# Design review: a nanobody against quinol monooxygenase YgiN

The target was quinol monooxygenase YgiN from Alphaproteobacteria.

Target sequence: MIIVVGSVDGRSESFERLMKVSLEHVHRSRGEEGCIEHVVQVDCEAPLRLRFFERWRDAVALEAHFARPESRAFVQDVAKLCAKPPVMTIYEAEEKAF

Starting nanobody, numbered sequentially along the chain: EVQLVESGGGLVQAGGSLRLSCAASGFTFGLSSMGWYRQAPGKQRVVVASIDPAGLPDYANSVKGRFTISRDNAKNTVYLQMNSLKPEDTAVYYCARLRSFGEPDVDSWGQGTQVTVSS

Predicted complex (target, then binder):
Amino acid sequence: MIIVVGSVDGRSESFERLMKVSLEHVHRSRGEEGCIEHVVQVDCEAPLRLRFFERWRDAVALEAHFARPESRAFVQDVAKLCAKPPVMTIYEAEEKAF
Amino acid sequence: EVQLVESGGGLVQAGGSLRLSCAASGFTFGLSSMGWYRQAPGKQRVVVASIDPAGLPDYANSVKGRFTISRDNAKNTVYLQMNSLKPEDTAVYYCARLRSFGEPDVDSWGQGTQVTVSS
Repeated sequence: MIIVVGSVDGRSESFERLMKVSLEHVHRSRGEEGCIEHVVQVDCEAPLRLRFFERWRDAVALEAHFARPESRAFVQDVAKLCAKPPVMTIYEAEEKAF
Repeated sequence: EVQLVESGGGLVQAGGSLRLSCAASGFTFGLSSMGWYRQAPGKQRVVVASIDPAGLPDYANSVKGRFTISRDNAKNTVYLQMNSLKPEDTAVYYCARLRSFGEPDVDSWGQGTQVTVSS
């Protein structure tokens, strides 16, 4: 299983637009093959920051997600709307039963 | 078993261009953030450019508008197009695999390729 953690800092004058494009991306991504979970949240300690959390079945599924024209368009929109460079970290993970 | 092999360095006159390539193997290239670093004689190795898996670039201020980082995930290759080269761009250039995008944390280095810009 692949986990993606992202952080995007918006600007106050365009934060509503950033949230809109982010939600559209999240909703579209949930219909993609191998998407287990894709969510975006406002950071309650930083009200202009969006946190992304994603779970993907495997690397092939996530690579296909990155290759979609809609995903690349989203990345370009975020680049225009963010106050500083976005942060993204990708983990290979295994769910544990305790 | 991570291998990063740089090529395309050489001697070029000021105002000239070079294109560096880095062939990558031993890891999932399409999910890795990649970067180019450089080390001038007697100085620390510093970031030049980085690129995330989706193709989003980031540049050091000293190279913005002159250098372009790109990637070809089908060929497991990252590129640095260097235009309008200056003598101060003379350095050993290193390909790097990053632990994450947006943070200067290098996991693996290539062996480097020399770029020399004459006045």

Every structure and binding outcome here came from prediction, and none was measured.

## 1. G30L

The first design made the replacement G30L in CDR1 of the starting binder, the initial baseline. G30 had only grazed target residues E63 and F66, both in a helix. Introduced into the binder, G30L compromised the predicted affinity. The variant could not be placed reliably on the target, so its contacts were unknown, but there may have been too little room for a side chain so near the helix. G30 stayed.

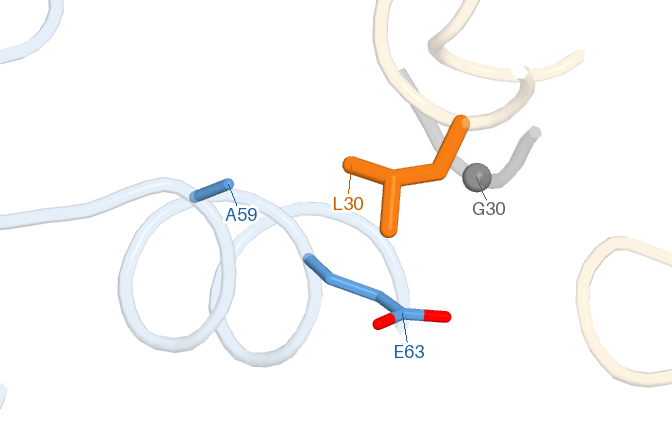
G30L beside target A59 and E63, with the old side chain in gray, the new one in orange and target residues in blue. Each close-up shows one of several predicted models, with close polar atoms joined by dashes; some don't hold up in repeat predictions, and the text doesn't count them.

## 2. P53W

P53W replaced a CDR2 proline that rested against target F66 and M88. Applied to this binder, it was predicted to be highly detrimental to binding, and no dependable complex emerged. The proline spanned a helix residue and a strand residue, a space that tryptophan probably overfilled. Losing the rigid ring may also have loosened the loop. The baseline was unchanged.

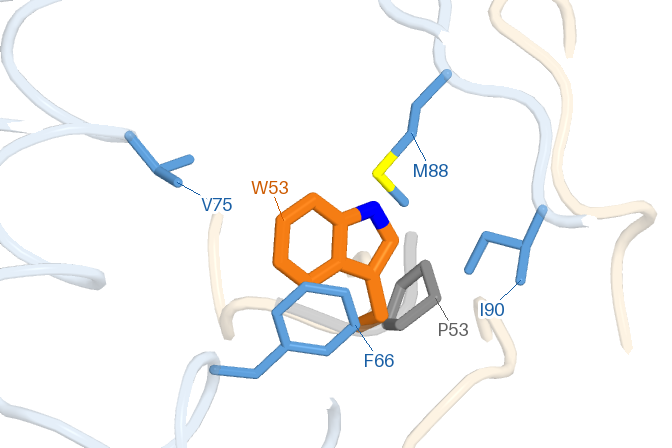
P53W with target F66, V75, M88 and I90.

## 3. D52L

D52L changed the CDR2 aspartate that lay against target M88. In this variant, the modelled interaction with the target was strengthened. L52 still met M88, and contacts appeared elsewhere: binder L56 with target A79, binder D58 with target P85, and binder F101 with target P86. Burying a carboxylate beside methionine costs it water without supplying a good polar partner, so leucine plausibly allowed closer seating. This design became the baseline.

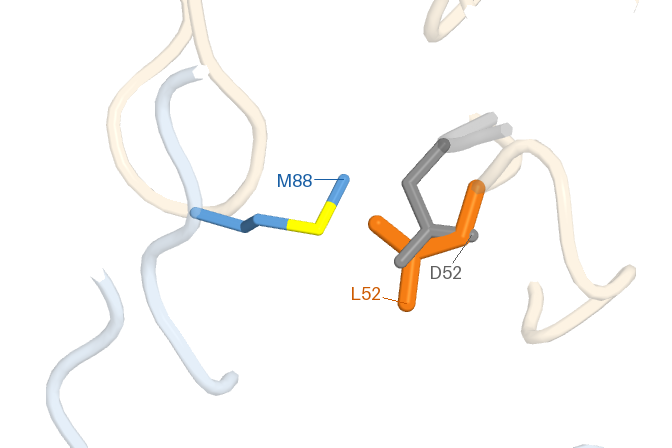
D52L next to target M88.

## 4. G30Y

G30Y put an aromatic ring on the binder glycine that skimmed target E63 and F66. The prediction flagged it as probably far looser than the baseline. It gave no trustworthy binding geometry. As with leucine, the likely difficulty was bulk, although the loop may instead have needed a backbone shape that glycine adopts most easily. The replacement was dropped.

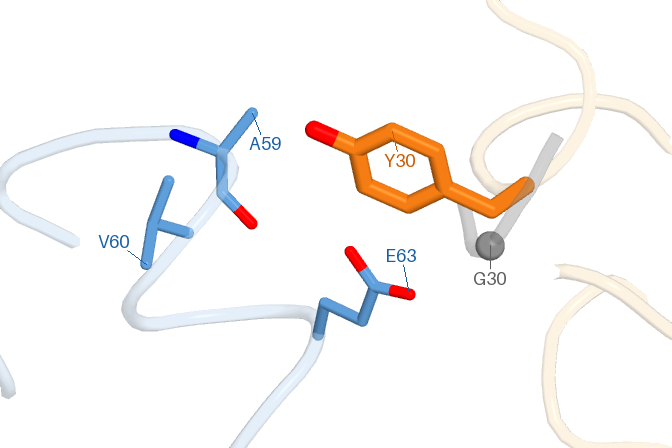
G30Y with target A59, V60 and E63.

## 5. F101Y

F101Y added a hydroxyl to a CDR3 phenylalanine that leaned on target P86 and shared a backbone-to-backbone hydrogen bond with target M88. With this replacement, the binder's engagement was expected to be impaired. Y101 kept both interactions, so the contacts did not explain the loss. One possibility was that the hydroxyl sat partly buried without a partner. F101 was retained.

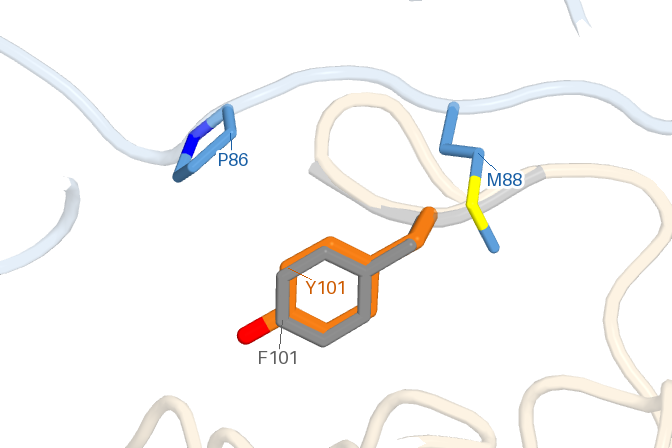
F101Y alongside target P86 and M88.

## 6. L56H

L56H altered the CDR2 leucine that covered target V75, A79 and P86. Once introduced, it lowered the computed affinity. H56 reached V75 and A79 but not P86, and binder F101 also lost its contact with that proline. This patch of the target was nonpolar, and a flat, polar imidazole probably matched it less well than leucine did. The baseline kept L56.

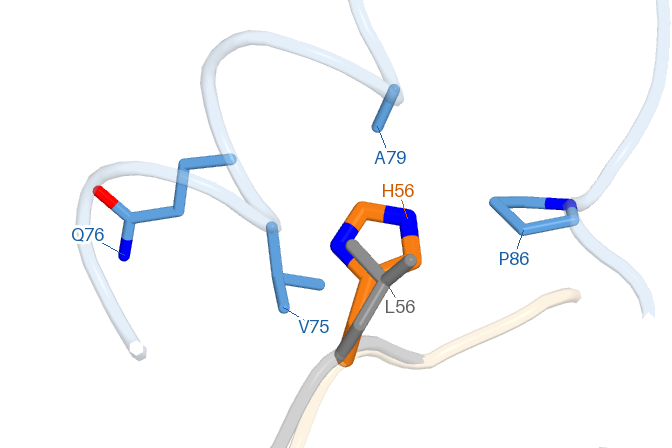
L56H with target V75, Q76, A79 and P86.

## 7. A54E

A54E lengthened a CDR2 residue that touched target V75 in the baseline. The replacement was predicted to be beneficial for binding. E54 lay against target F66 as well as V75, and binder T28 gained a contact with target E63. Glutamate's longer carbon stem probably covered more of the helical surface. Nearby target R72 may have suited the negative charge, though no salt bridge was seen. A54E joined D52L in the baseline.

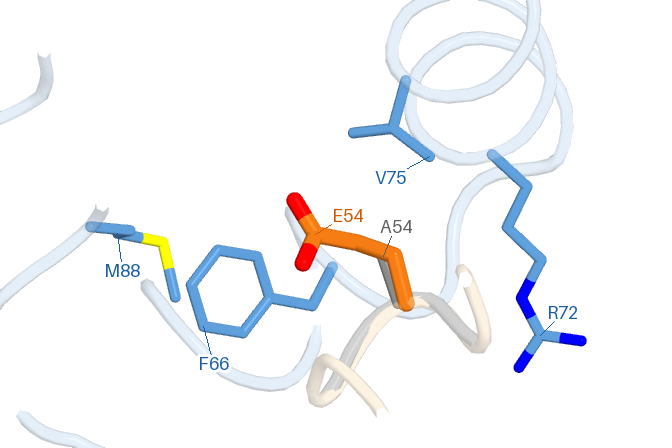
A54E among target F66, R72, V75 and M88.

## 8. S100T

S100T added a methyl group to the CDR3 serine that sat against target T89. In the S100T variant, the predicted interaction was preserved. T100 formed a hydrogen bond to T89, but this brought no clear advantage, perhaps because it merely replaced bonds to water. The baseline kept serine.

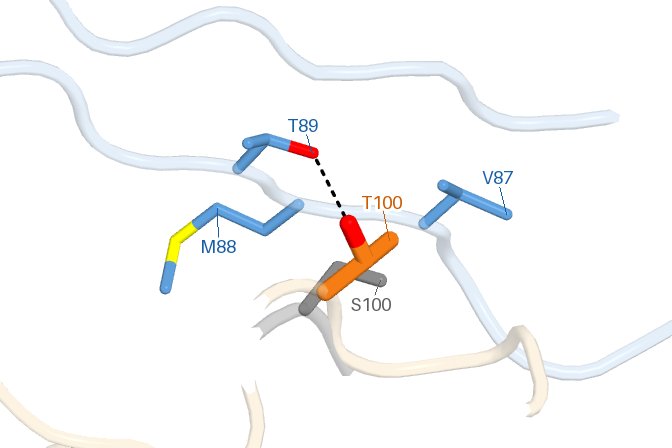
S100T beside target V87, M88 and T89.

## 9. S100Y

S100Y placed a much larger residue at the same binder position, where serine contacted target T89. This design was flagged as probably much looser than the baseline in predicted binding. Its position on the target was left uncertain. Serine, threonine and tyrosine all carry a hydroxyl, so size was the likelier problem: the ring may have pushed CDR3 away from the target strand. It was not carried forward.

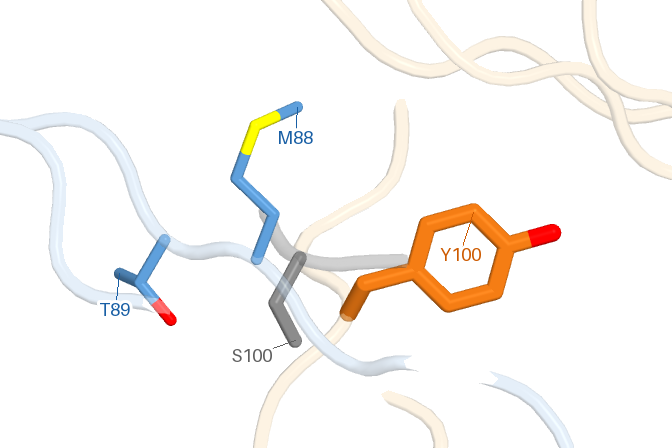
S100Y with target M88 and T89.

## 10. L56E

L56E brought a negative charge to the binder leucine that, in this baseline, lay on target A79 and P86. With glutamate there, engagement was expected to be severely impaired. No reliable bound arrangement was found. Neither target side chain could compensate a buried charge, and together with the histidine result this suggested a need for a nonpolar residue. L56 remained.

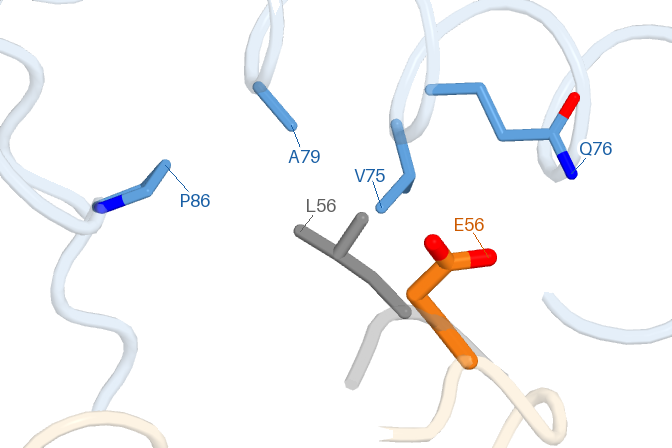
L56E near target V75, Q76, A79 and P86.

## 11. L31F and D58K

This design combined L31F in CDR1 with D58K in CDR2. Binder L31 had nestled among target A59, L62, E63 and F66, while binder D58 touched target P85. Introduced together, the replacements greatly compromised the predicted affinity, and the model was too uncertain to show contacts. Phenylalanine may have crowded the helix, or the charge reversal may have disturbed CDR2, but the effects could not be separated. Neither was kept.

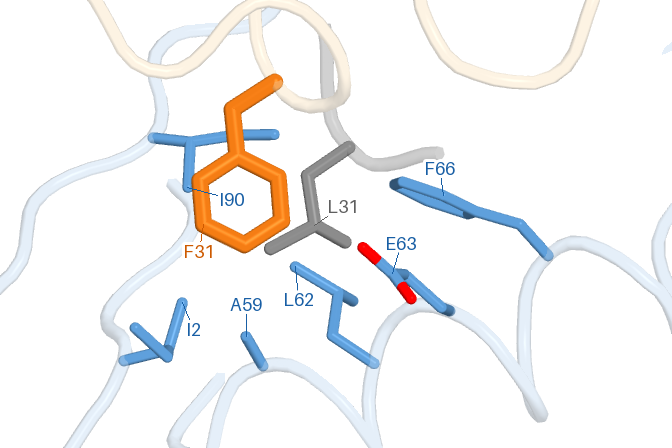
L31F with target I2, A59, L62, E63, F66 and I90.

## 12. L31I and E103R

L31I reshaped the binder leucine that met target A59, L62, E63 and F66, and E103R reversed the charge of a CDR3 residue resting on target V87. Applied to this binder, the pair was predicted to benefit binding.

I31 kept the leucine's contacts except A59, and R103 stayed on V87. Binder T28 moved from target E63 to A59, binder E54 gained target S71, and the contact between binder S100 and target T89 became a hydrogen bond. These shifts suggested a small reseating of the loops, which this design alone could not assign to either replacement. Both entered the baseline.

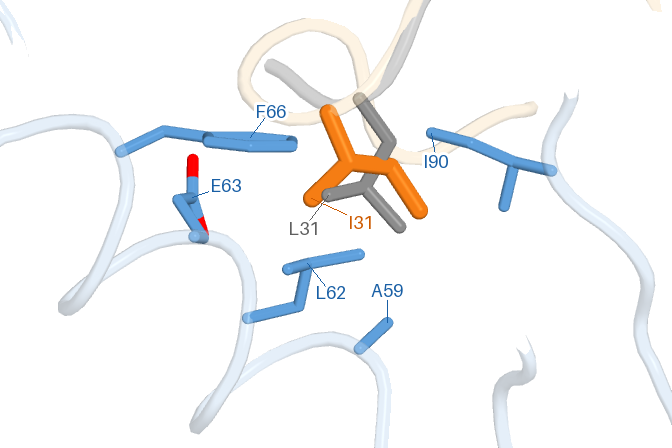
L31I among target A59, L62, E63, F66 and I90.

## 13. G30A and L56D

G30A was paired with L56D. Binder G30 had lightly brushed target E63 and F66, and binder L56 had covered target V75, A79 and P86. In this variant, the computed interaction was sharply weakened, and no credible placement emerged. Aspartate on that nonpolar patch echoed L56E, while alanine added a side chain where larger ones had fared poorly. Either or both could have been responsible, and the baseline stood.

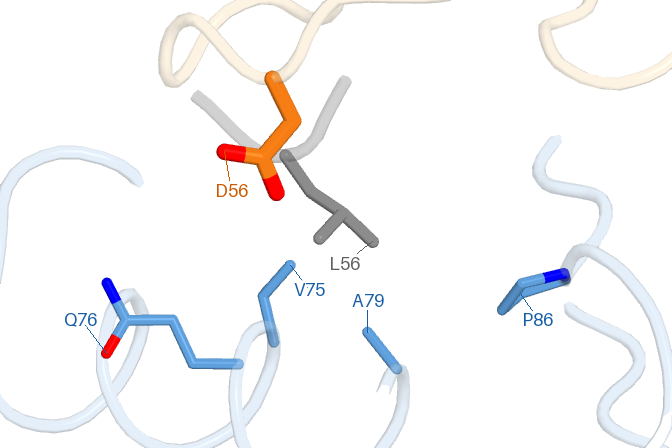
L56D with target V75, Q76, A79 and P86.

## 14. R99K and R103E

R99K changed a CDR3 arginine in marginal contact with target M88, T89 and I90, while R103E restored the binder's original glutamate against target V87. The prediction marked the pair as probably indistinguishable from the baseline. K99 remained peripheral, and E103 still touched V87. Unless the replacements offset each other, the charge at position 103 mattered little, which pointed to L31I as the likelier source of the gain in design 12. Neither R99K nor R103E was adopted.

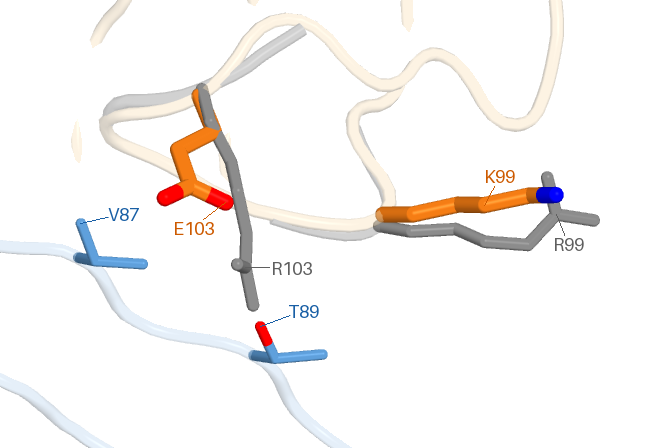
R99K and R103E with target V87 and T89.

## 15. I31R

I31R put a long, charged side chain in place of the binder isoleucine seated against target L62, E63 and F66. With this replacement, engagement was expected to be heavily impaired. The complex could not be modelled with confidence. Although E63 offered a possible salt bridge, arginine probably could not reproduce the compact nonpolar fit against L62 and F66. I31 stayed.

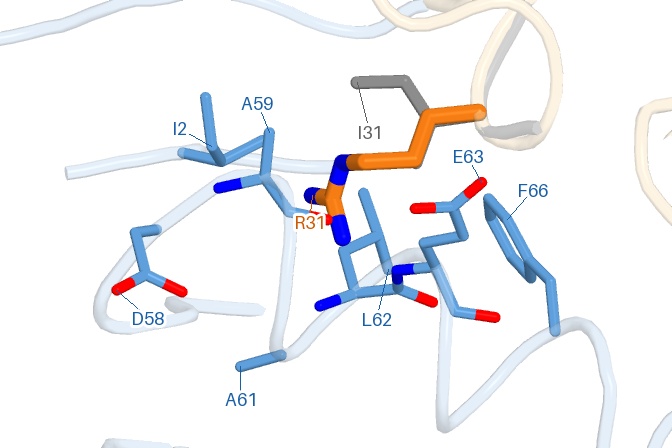
I31R laid onto the earlier design's pose, with target I2, D58, A59, A61, L62, E63 and F66.

## 16. R103Q

R103Q removed the charge from the binder residue lying against target V87. Introduced into the binder, it conserved the predicted affinity. Q103 made the same contact. Arginine, glutamate and glutamine all have a carbon stem that could rest on valine, so their differing tips probably faced solvent. The baseline retained R103.

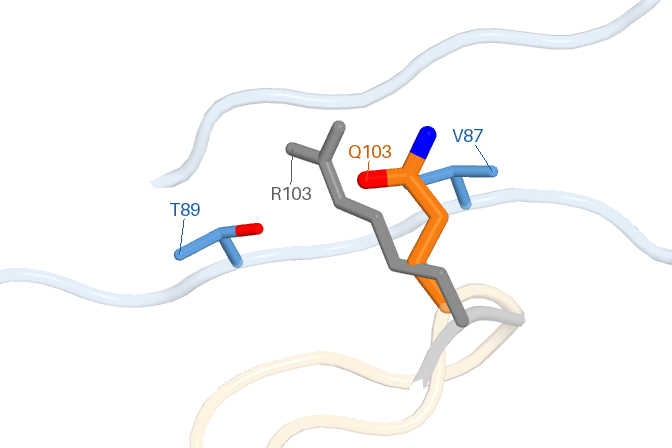
R103Q beside target V87 and T89.

## 17. E54W and R99H

E54W was combined with R99H. Binder E54 had stretched across target F66, S71, R72 and V75, whereas binder R99 only skirted target M88, T89 and I90. Together, the replacements were predicted to be strongly detrimental to binding, and they yielded no reliable structure of the complex. Tryptophan at the closely surrounded position 54 was a plausible cause, but an effect of histidine on CDR3 could not be excluded. Both were set aside.

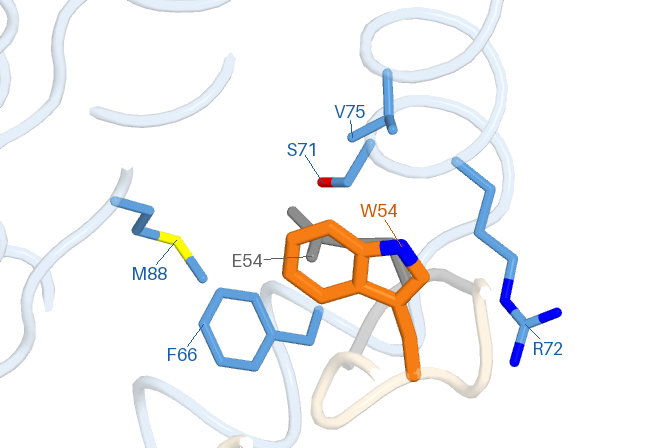
E54W with target F66, S71, R72, V75 and M88.

## The best design and what the target favored

Design 12 ranked best, carrying L31I, D52L, A54E and E103R. Its predicted binding was far better than that of the start, and its interface was modelled with confidence.

Final sequence: EVQLVESGGGLVQAGGSLRLSCAASGFTFGISSMGWYRQAPGKQRVVVASILPEGLPDYANSVKGRFTISRDNAKNTVYLQMNSLKPEDTAVYYCARLRSFGRPDVDSWGQGTQVTVSS

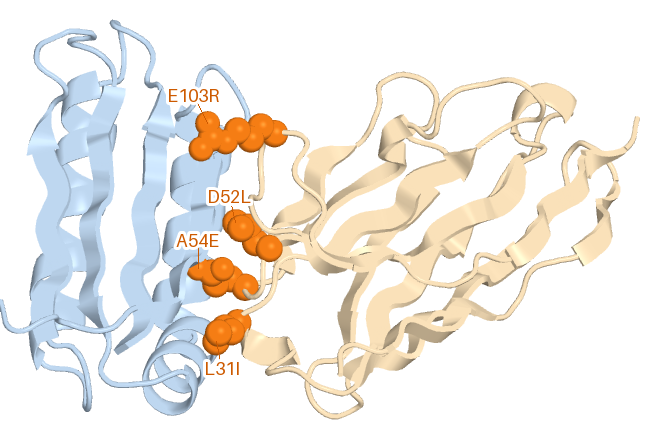
The whole final complex, with the target in pale blue, the binder in pale orange and side chains that differ from the start as orange spheres.

The predictions favored moderately sized nonpolar side chains at the center of the interface. Binder I31 met target L62, E63 and F66, binder L52 met V75 and M88, binder P53 bridged F66 and M88, and binder L56 covered V75, A79 and P86. At binder position 54, glutamate was preferred to alanine and reached across target F66, S71, R72 and V75.

Along the target strand, the models favored phenylalanine at binder position 101, in contact with target P86 and bonded through its backbone to M88. Binder position 100 suited a small hydroxyl residue, serine or threonine, facing target T89. Binder position 103 appeared to accept either charge or none, and lysine seemed tolerable at 99.

The predictions argued against bulk at binder positions 30, 53 and 100, against polar or charged residues at 56, and against aspartate at 52, arginine at 31 and tyrosine at 101. G30A, L31F, E54W, L56D, D58K and R99H appeared only in poorly ranked pairs, so their individual effects remained unresolved.